# Side-chain replacements in a minibinder against a DUF3224 domain-containing protein

The target is a DUF3224 domain-containing protein from Actinomycetes.

Target sequence: MAAYESTAEFTIEMTPVEGPLQGTSRFDFTKVWTGAMEGRGAGVMLSGGDPNVGEAGYVALERFEGTVDGRCGCFELQQFGLMSGGEGSLSYAVVPGSGTRDLAGIQGTIDLNTSNGHHVTFRYTLPD

Starting binder: SQKEYLEEMKKEVQEGYEDFKKFFRKYFPNASEEEARKAHYLFVLLTYDPKDLLEVLEIIKSE

A model of the two together, with the target as the first chain:
């Protein structure tokens, strides 16, 4: 098991779509990833609540296709974000078992860079 | 810096809204101002840590 820590950034385009349940929102999105992650992402965000009053939540699922530090393949990413009681949290991780090709067996987490908005730190492992 | 990061986010939230609203209403033509604003905030959650966005939204409301 080899461990890595790399930086990447993305741009995103979103399409609003009617949410599946009353009072929820859906956005379909695509990303262009650059840096240590180089390629394209596509996914769906489902959200509820109202960030303006500090009570909200969302989940997202994204499929990445491209390279990570030069290794080719695909994998899926999931997000779970919350705002409540004056606090916010985010879990942003590789979906276990989703990696293919040179990225088979990839596991990891993504941190959004709080000092530079659209930049991320990707911490991942690959099988030996 | 953290201060520069929050100012950048505040700028994106405040200055990006009108373009987002125009785009959003292509899909939801009858969206109210409040609905479009909420959707915009939910849109930015994919790019910013929720705790930092929460802080920026509180700053905007206090102004």
């Amino acid at each position: 098991m080899a461990a890595y820590e790399s930086t990447a950034e993305f741009t995103i385009e979103m399409t609003p779509v009617e949410g599946p349940l009353q009072g929820t929102s859906r956005f379909d999105f695509t990303k262009v990833w650059t840096g240590a992650m180089e390629g394209r992402g596509a996914g769906v965000m489902l959200s509820g609540g109202d960030p303006n009053v500090g009570e909200a939540g969302y989940v997202a699922l994204e499929r990445f296709e491209g390279t990570v530090d030069g290794r080719c393949g695909c994998f899926e990413l999931q997000q779970f974000g919350l705002m409540s009681g004056g606090e916010g949290s985010l879990s942003y991780a590789v979906v276990p078992g989703s990696g293919t090709r040179d990225l088979a067996g990839i596991q990891g987490t993504i941190d959004l860079n709080t000092s530079n908005g659209h930049h991320v730190t990707f911490r991942y492992t690959l099988p030996d | 810096s953290q201060k520069e990061y929050l100012e950048e986010m505040k700028k994106e939230v405040q200055e990006g809204y009108e373009d987002f609203k125009k785009f959003f209403r292509k899909y939801f033509p009858n969206a109210s101002e409040e609905e479009a604003r909420k959707a915009h905030y939910l849109f930015v959650l994919l790019t910013y840590d929720p705790k930092d966005l929460l802080e920026v939204l509180e700053i905007i409301k206090s102004e």

Every binding verdict here is computed from predicted structures, and nothing is measured.

## Tyr5 to Phe and Thr47 to Arg

Is predicted binding worse or better with Tyr5 to Phe in the binder's first helix and Thr47 to Arg in its second? Worse. Neither this variant nor the start can be placed reliably on the target, so contacts cannot explain the difference. The starting binder remains the current lead, the design on which the next step builds.

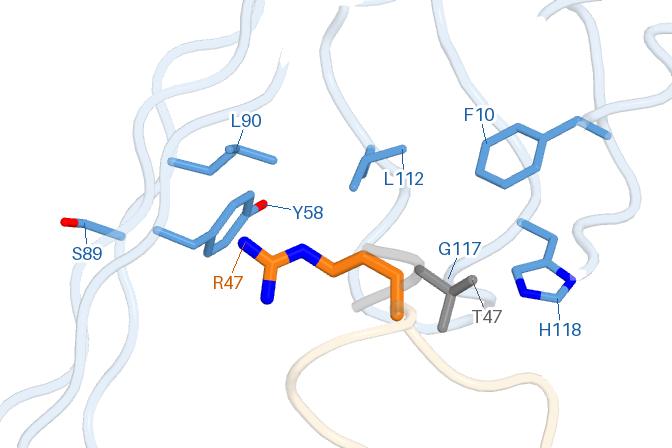
Thr47 to Arg, with the old side chain gray, the new one orange, and target residues including Phe10, Tyr58 and Leu112 blue. Here and below, any dashes link polar atoms that lie close in one sampled model; a bond that most other predictions lack is treated as absent in the text.

## Phe24 to Tyr

Is Phe24 to Tyr a gain-of-affinity replacement? Yes, predicted affinity improves greatly. The binder now adopts a well-defined position, with Tyr24 in its first helix resting against target Pro16.

Aromatic rings stack well on proline, but phenylalanine has a ring too. The only addition is a hydroxyl, which makes no evident hydrogen bond to the target, so the contacts do not account for the size of the gain. Tyr24 is carried forward.

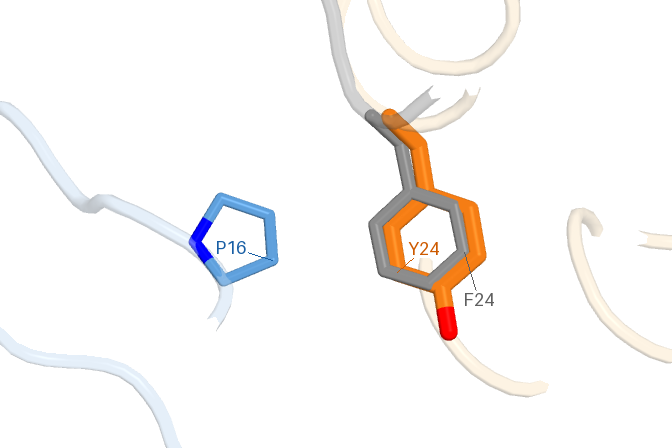
Phe24 to Tyr beside target Pro16.

## Tyr24 to Glu

How is binding affected by Tyr24 to Glu? Very negatively, in the prediction. The ring that lies on target Pro16 is gone, and the binder no longer has a dependable placement. A flexible, charged glutamate is probably a poor cover for proline's nonpolar ring. The current lead keeps Tyr24.

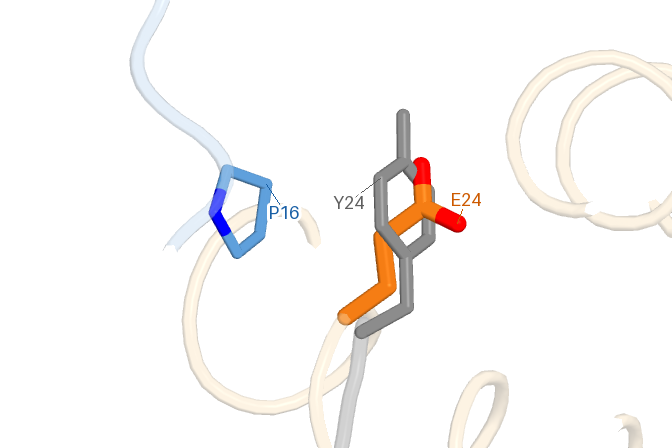
Tyr24 to Glu beside target Pro16.

## Leu46 to Tyr

Is binding diminished in the Leu46 to Tyr variant? Yes, modelled binding is greatly diminished. Leu46, in the binder's second helix, nestles among target Met14, Phe29, Met45 and Tyr58, while its backbone hydrogen-bonds to target Gln79.

Tyrosine keeps these partners and also reaches target Ile12 and Ala60. However, binder Thr47 loses target Phe10 and Ile12, and binder Pro50 loses target Gly81. The larger, more polar side chain may fit this hydrophobic patch only by displacing its neighbours. Leu46 stays.

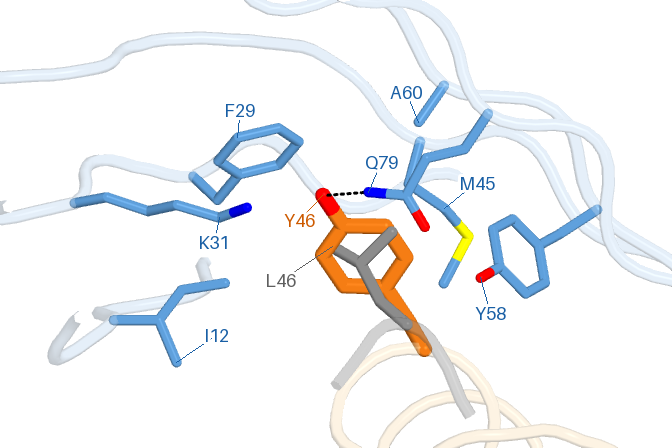
Leu46 to Tyr among target residues including Phe29, Met45, Tyr58 and Gln79.

## Lys38 to Thr and Phe43 to Leu

Where does the variant with Lys38 to Thr and Phe43 to Leu land relative to the current lead? Below it in predicted binding. Both positions are in the second helix. Binder Lys38 lies against target Asp50, whereas threonine hydrogen-bonds to target Asp50 and Asn52 and touches Pro51.

Binder Phe43 covers target Met14 and Phe27, but leucine reaches only Met14. Binder Leu46 also loses its hold on target Tyr58 and Gln79. The lost packing may outweigh the new hydrogen bonds, though the two replacements cannot be judged separately. Neither is kept.

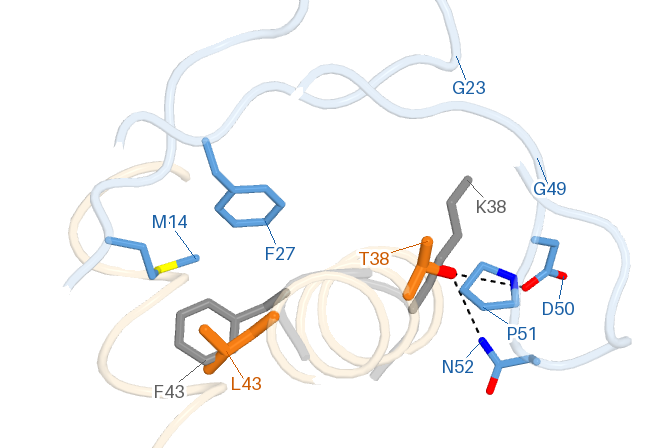
Lys38 to Thr and Phe43 to Leu, with target residues including Met14, Phe27, Asp50 and Asn52.

## Tyr27 to Val and Thr47 to Ile

What would you expect if Tyr27 to Val and Thr47 to Ile were applied to the binder? Expect stronger binding, probably. In the first helix, valine keeps the tyrosine's contact with target Pro16 but gives up Thr15. In the second, isoleucine keeps the threonine's contact with target Ile12 but gives up Phe10.

Nearby packing shifts both ways: for example, binder Phe20 gains target Met14 and binder Phe43 gains target Ile12, while binder Leu46 loses target Tyr58. A fully nonpolar side chain plausibly suits Ile12 better than threonine does, but either replacement could be responsible. Both enter the current lead.

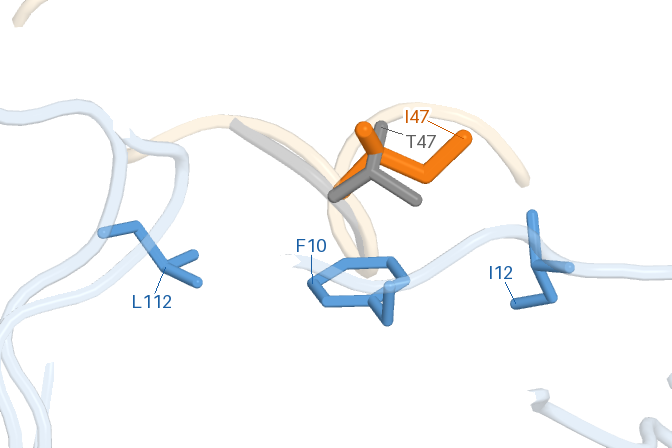
Thr47 to Ile with target Phe10, Ile12 and Leu112.

## Tyr48 to Pro

Is binding worse or better with Tyr48 to Pro? It is predicted to be much worse. Binder Tyr48, in the loop after the second helix, only grazes target Leu112, yet the proline variant finds no reliable docking position. So faint a contact seems unlikely to explain the loss. Proline restricts the backbone and removes an amide hydrogen, which may distort the turn. Tyr48 stays.

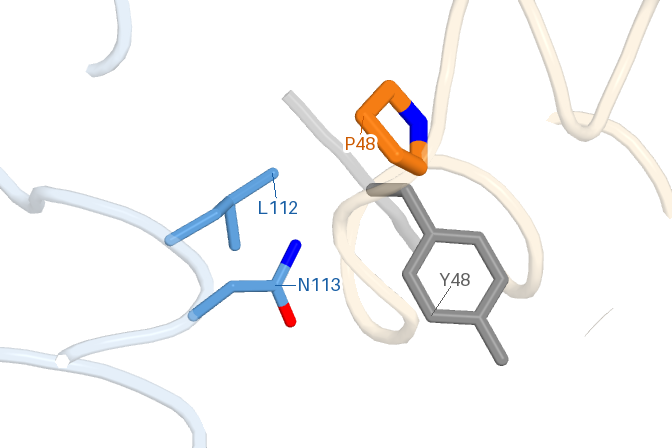
Tyr48 to Pro, overlaid on the earlier design's pose, with target Leu112 and Asn113.

## Leu45 to Tyr and Leu46 to Ser

Do Leu45 to Tyr and Leu46 to Ser bring a gain of affinity? No, they sharply reduce predicted affinity. Leu45, in the binder's second helix, presses on target Tyr58 and Met83 and makes a backbone hydrogen bond to Tyr58. Binder Leu46 sits against target Phe29 and Met45.

With both replaced, the binder's placement becomes uncertain. Tyrosine may crowd one site while the small, polar serine leaves the other unfilled. Both leucines are retained.

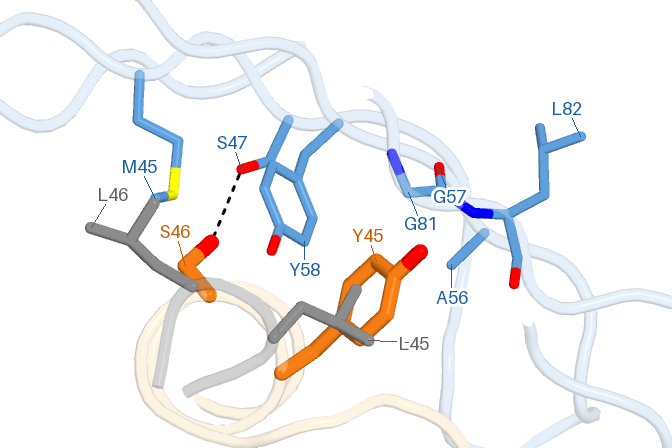
Leu45 to Tyr and Leu46 to Ser, with target residues including Met45, Ala56 and Tyr58.

## Leu45 to Glu

How is binding affected by Leu45 to Glu? Computed binding suffers badly. Leucine offers a nonpolar surface to target Tyr58 and Met83, and with glutamate no convincing arrangement of the complex emerges. Burying a carboxylate there would probably cost it its surrounding water with little in return. The current lead is unchanged.

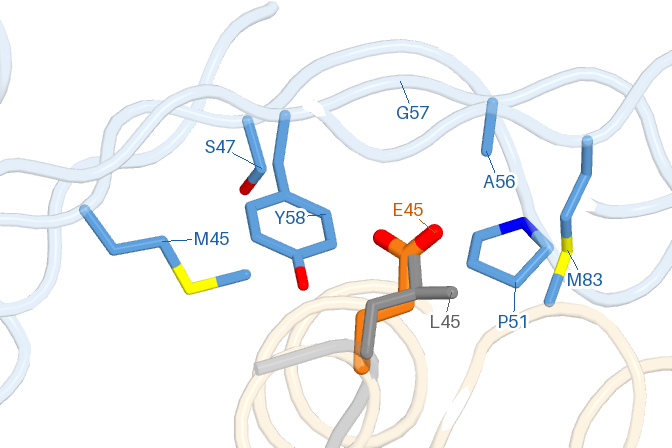
Leu45 to Glu among target residues including Pro51, Tyr58 and Met83.

## Phe28 to Asp and Phe43 to Ile

Is binding diminished with Phe28 to Asp and Phe43 to Ile? Yes, it is predicted to weaken. Binder Phe28, in the loop after the first helix, leans on target Glu18. Aspartate makes no lasting contact, perhaps because it is shorter and shares glutamate's charge.

At binder position 43, isoleucine keeps target Met14 and Phe27 but loses Ile12. Among other shifts, binder Phe20 comes away from target Met14 and Phe27. This again suggests that position 43 prefers a ring, although it is never replaced alone. Both phenylalanines stay.

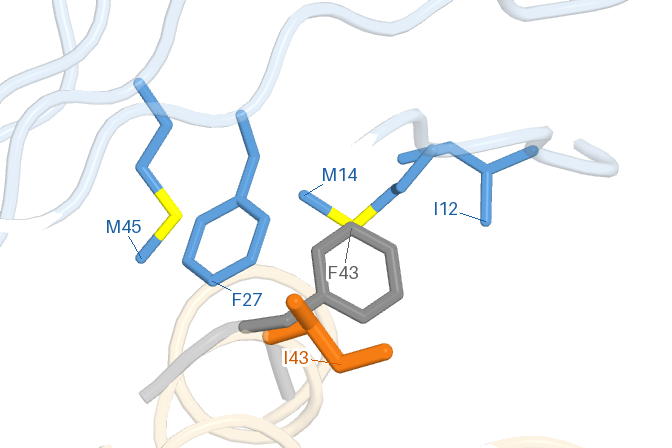
Phe43 to Ile with target Ile12, Met14, Phe27 and Met45.

## Tyr5 to Phe and Leu45 to Ala

Where does the variant with Tyr5 to Phe and Leu45 to Ala land relative to the current lead? Far below it, as modelled. The ring at binder position 5 moves from target Asn113 to Thr114 and Ser115. Alanine at binder position 45 still touches target Tyr58 but no longer reaches Met83. An underfilled site would fit the other signs that leucine suits this position, though Phe5 may share the blame. Neither is adopted.

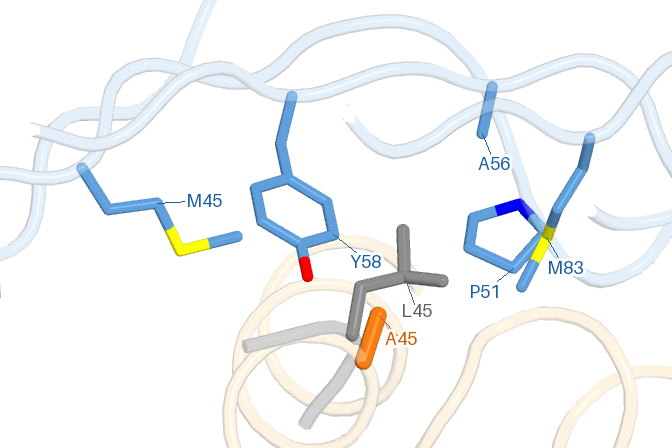
Leu45 to Ala with target residues including Tyr58 and Met83.

## Tyr5 to Phe and Tyr41 to Phe

What would you expect from applying Tyr5 to Phe and Tyr41 to Phe? Expect much weaker binding, most likely. Binder Phe5 again trades target Asn113 for Thr114 and Ser115. Phe41, in the binder's second helix, meets target Pro51 and Asn52 just as tyrosine does, but binder Leu57 and Lys61 lose touch with those same residues.

Each replacement removes only a hydroxyl, and the contacts neither fully explain so large a drop nor show which matters more. Both tyrosines remain.

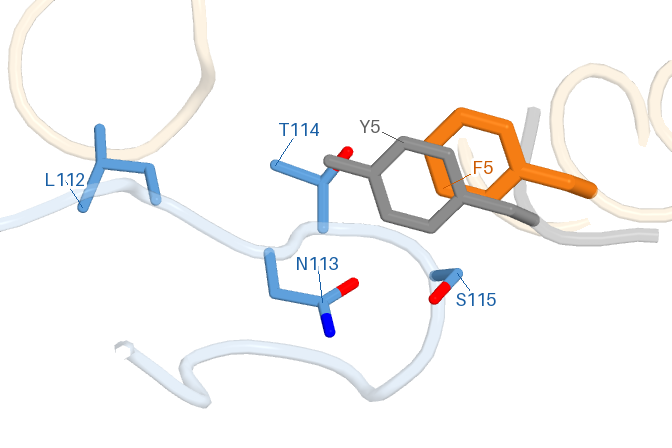
Tyr5 to Phe beside target Leu112, Asn113, Thr114 and Ser115.

## Lys38 to Arg

Is binding worse or better with Lys38 to Arg? Neither; predicted binding is about the same. Arginine preserves the positive charge beside target Asp50 and adds hydrogen bonds to the backbone of target Gly23 and Gly49. Such bonds compete with water, which may be why they bring no clear benefit. The current lead keeps Lys38.

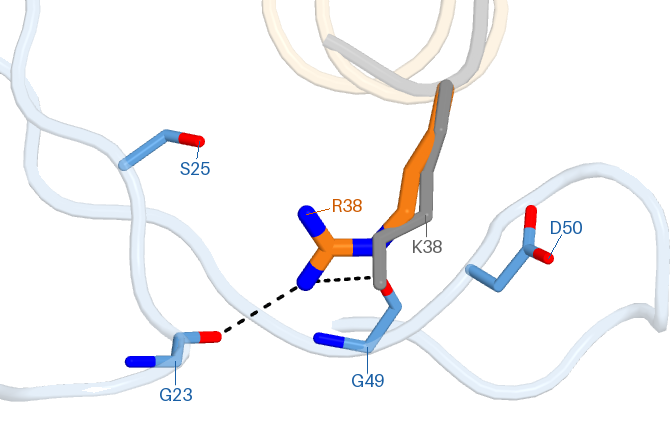
Lys38 to Arg with target Gly23, Ser25, Gly49 and Asp50.

## Asp49 to Tyr and Lys51 to His

Do Asp49 to Tyr and Lys51 to His raise affinity? No, computed affinity falls steeply. Binder Asp49, in the loop before the third helix, touches target Leu90, and Lys51, within that helix, touches target Gly88. The variant cannot be positioned with confidence. Aspartate often caps the start of a helix, so its loss might unsettle this corner, but the histidine could also contribute. Neither is carried forward.

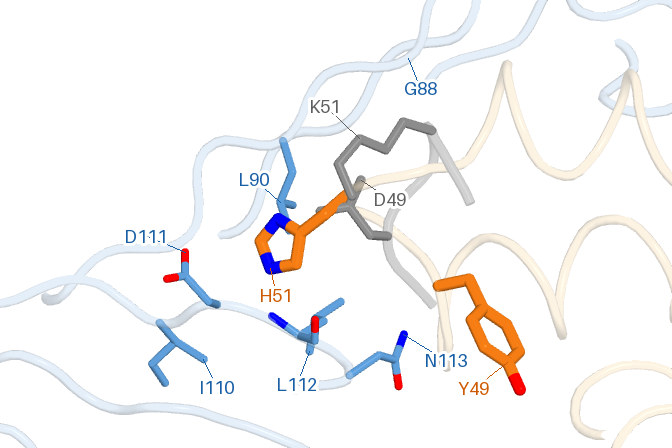
Asp49 to Tyr and Lys51 to His, overlaid on the earlier design's pose, with target residues including Gly88, Leu90 and Leu112.

## His40 to Asp and Asp49 to Pro

How is binding affected by His40 to Asp and Asp49 to Pro? The predicted effect is strongly negative. Position 40, in the binder's second helix, has no persistent target partner in either form. At binder position 49, proline meets target Leu112 instead of Leu90.

Elsewhere, binder Leu42 loses target Gly48, binder Leu45 loses target Met83, and binder Leu46 loses its backbone hydrogen bond to target Gln79. A reshaped loop may shift the second helix, although aspartate could also destabilize that helix directly. The current lead stands.

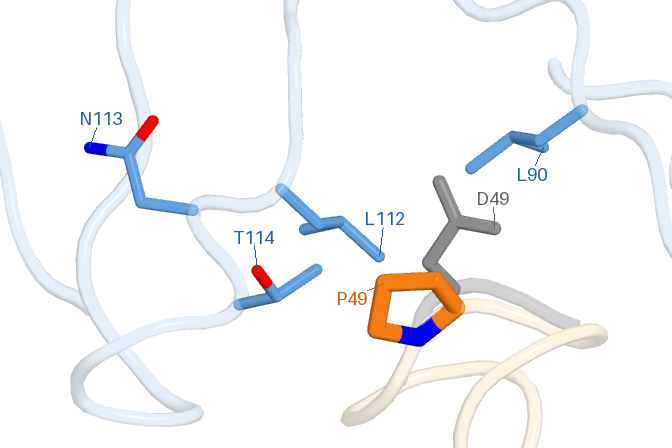
Asp49 to Pro with target Leu90, Leu112, Asn113 and Thr114.

## Phe23 to His and Glu34 to Asp

Is binding diminished with Phe23 to His and Glu34 to Asp? No; predicted binding is enhanced. Phe23, in the binder's first helix, only brushes target Pro16, and histidine lightly skims target Met14 and Pro16. Neither acid at position 34, in the binder's second helix, engages the target consistently. The contacts leave this gain unexplained. Both replacements are kept.

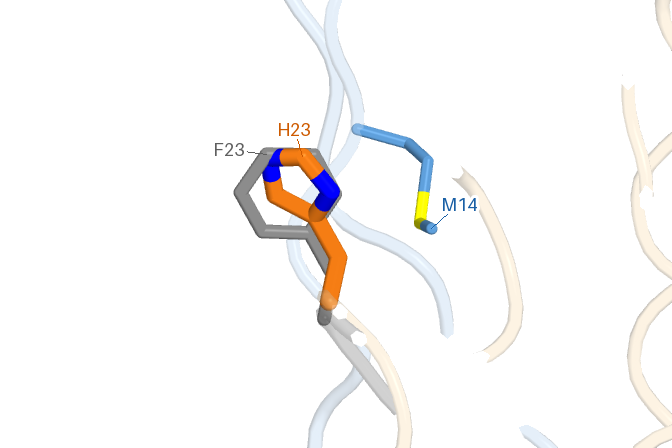
Phe23 to His beside target Met14.

## The replacements taken together

The best design carries Phe23 to His, Phe24 to Tyr, Tyr27 to Val, Glu34 to Asp and Thr47 to Ile. Its interface is modelled with confidence, and its predicted binding is far better than that of the start.

Final binder: SQKEYLEEMKKEVQEGYEDFKKHYRKVFPNASEDEARKAHYLFVLLIYDPKDLLEVLEIIKSE

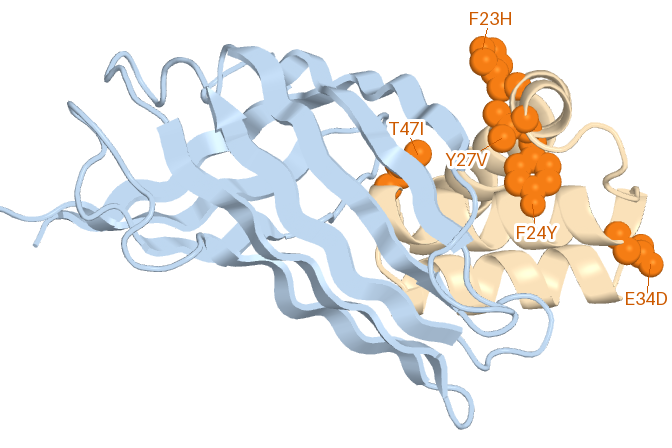
The whole final complex, with the target pale blue, the binder pale orange, and side chains that differ from the start as orange spheres.

The predictions favor a binder whose second helix lays nonpolar side chains across the target's strands. Leucine is preferred at binder position 45, against target Pro51, Tyr58 and Met83, and at binder position 46, against target Phe29 and Met45, with backbone hydrogen bonds to target Tyr58 and Gln79. Binder Phe20, Phe43 and Ile47 extend this cover over target Ile12, Met14 and Phe27.

Around that core, the clearest preference is for tyrosine at binder position 24, on target Pro16. Paired replacements give more tentative support to binder Tyr5, Val27, Phe28, Tyr41 and Asp49. At binder position 38, lysine and arginine serve about equally beside target Asp50.

The predictions disfavor glutamate at binder positions 24 and 45, swapping either central leucine for a much larger or smaller residue, and proline in the loop at positions 48 and 49. They favor keeping a well-fitted hydrophobic core over adding contacts or hydrogen bonds at its expense.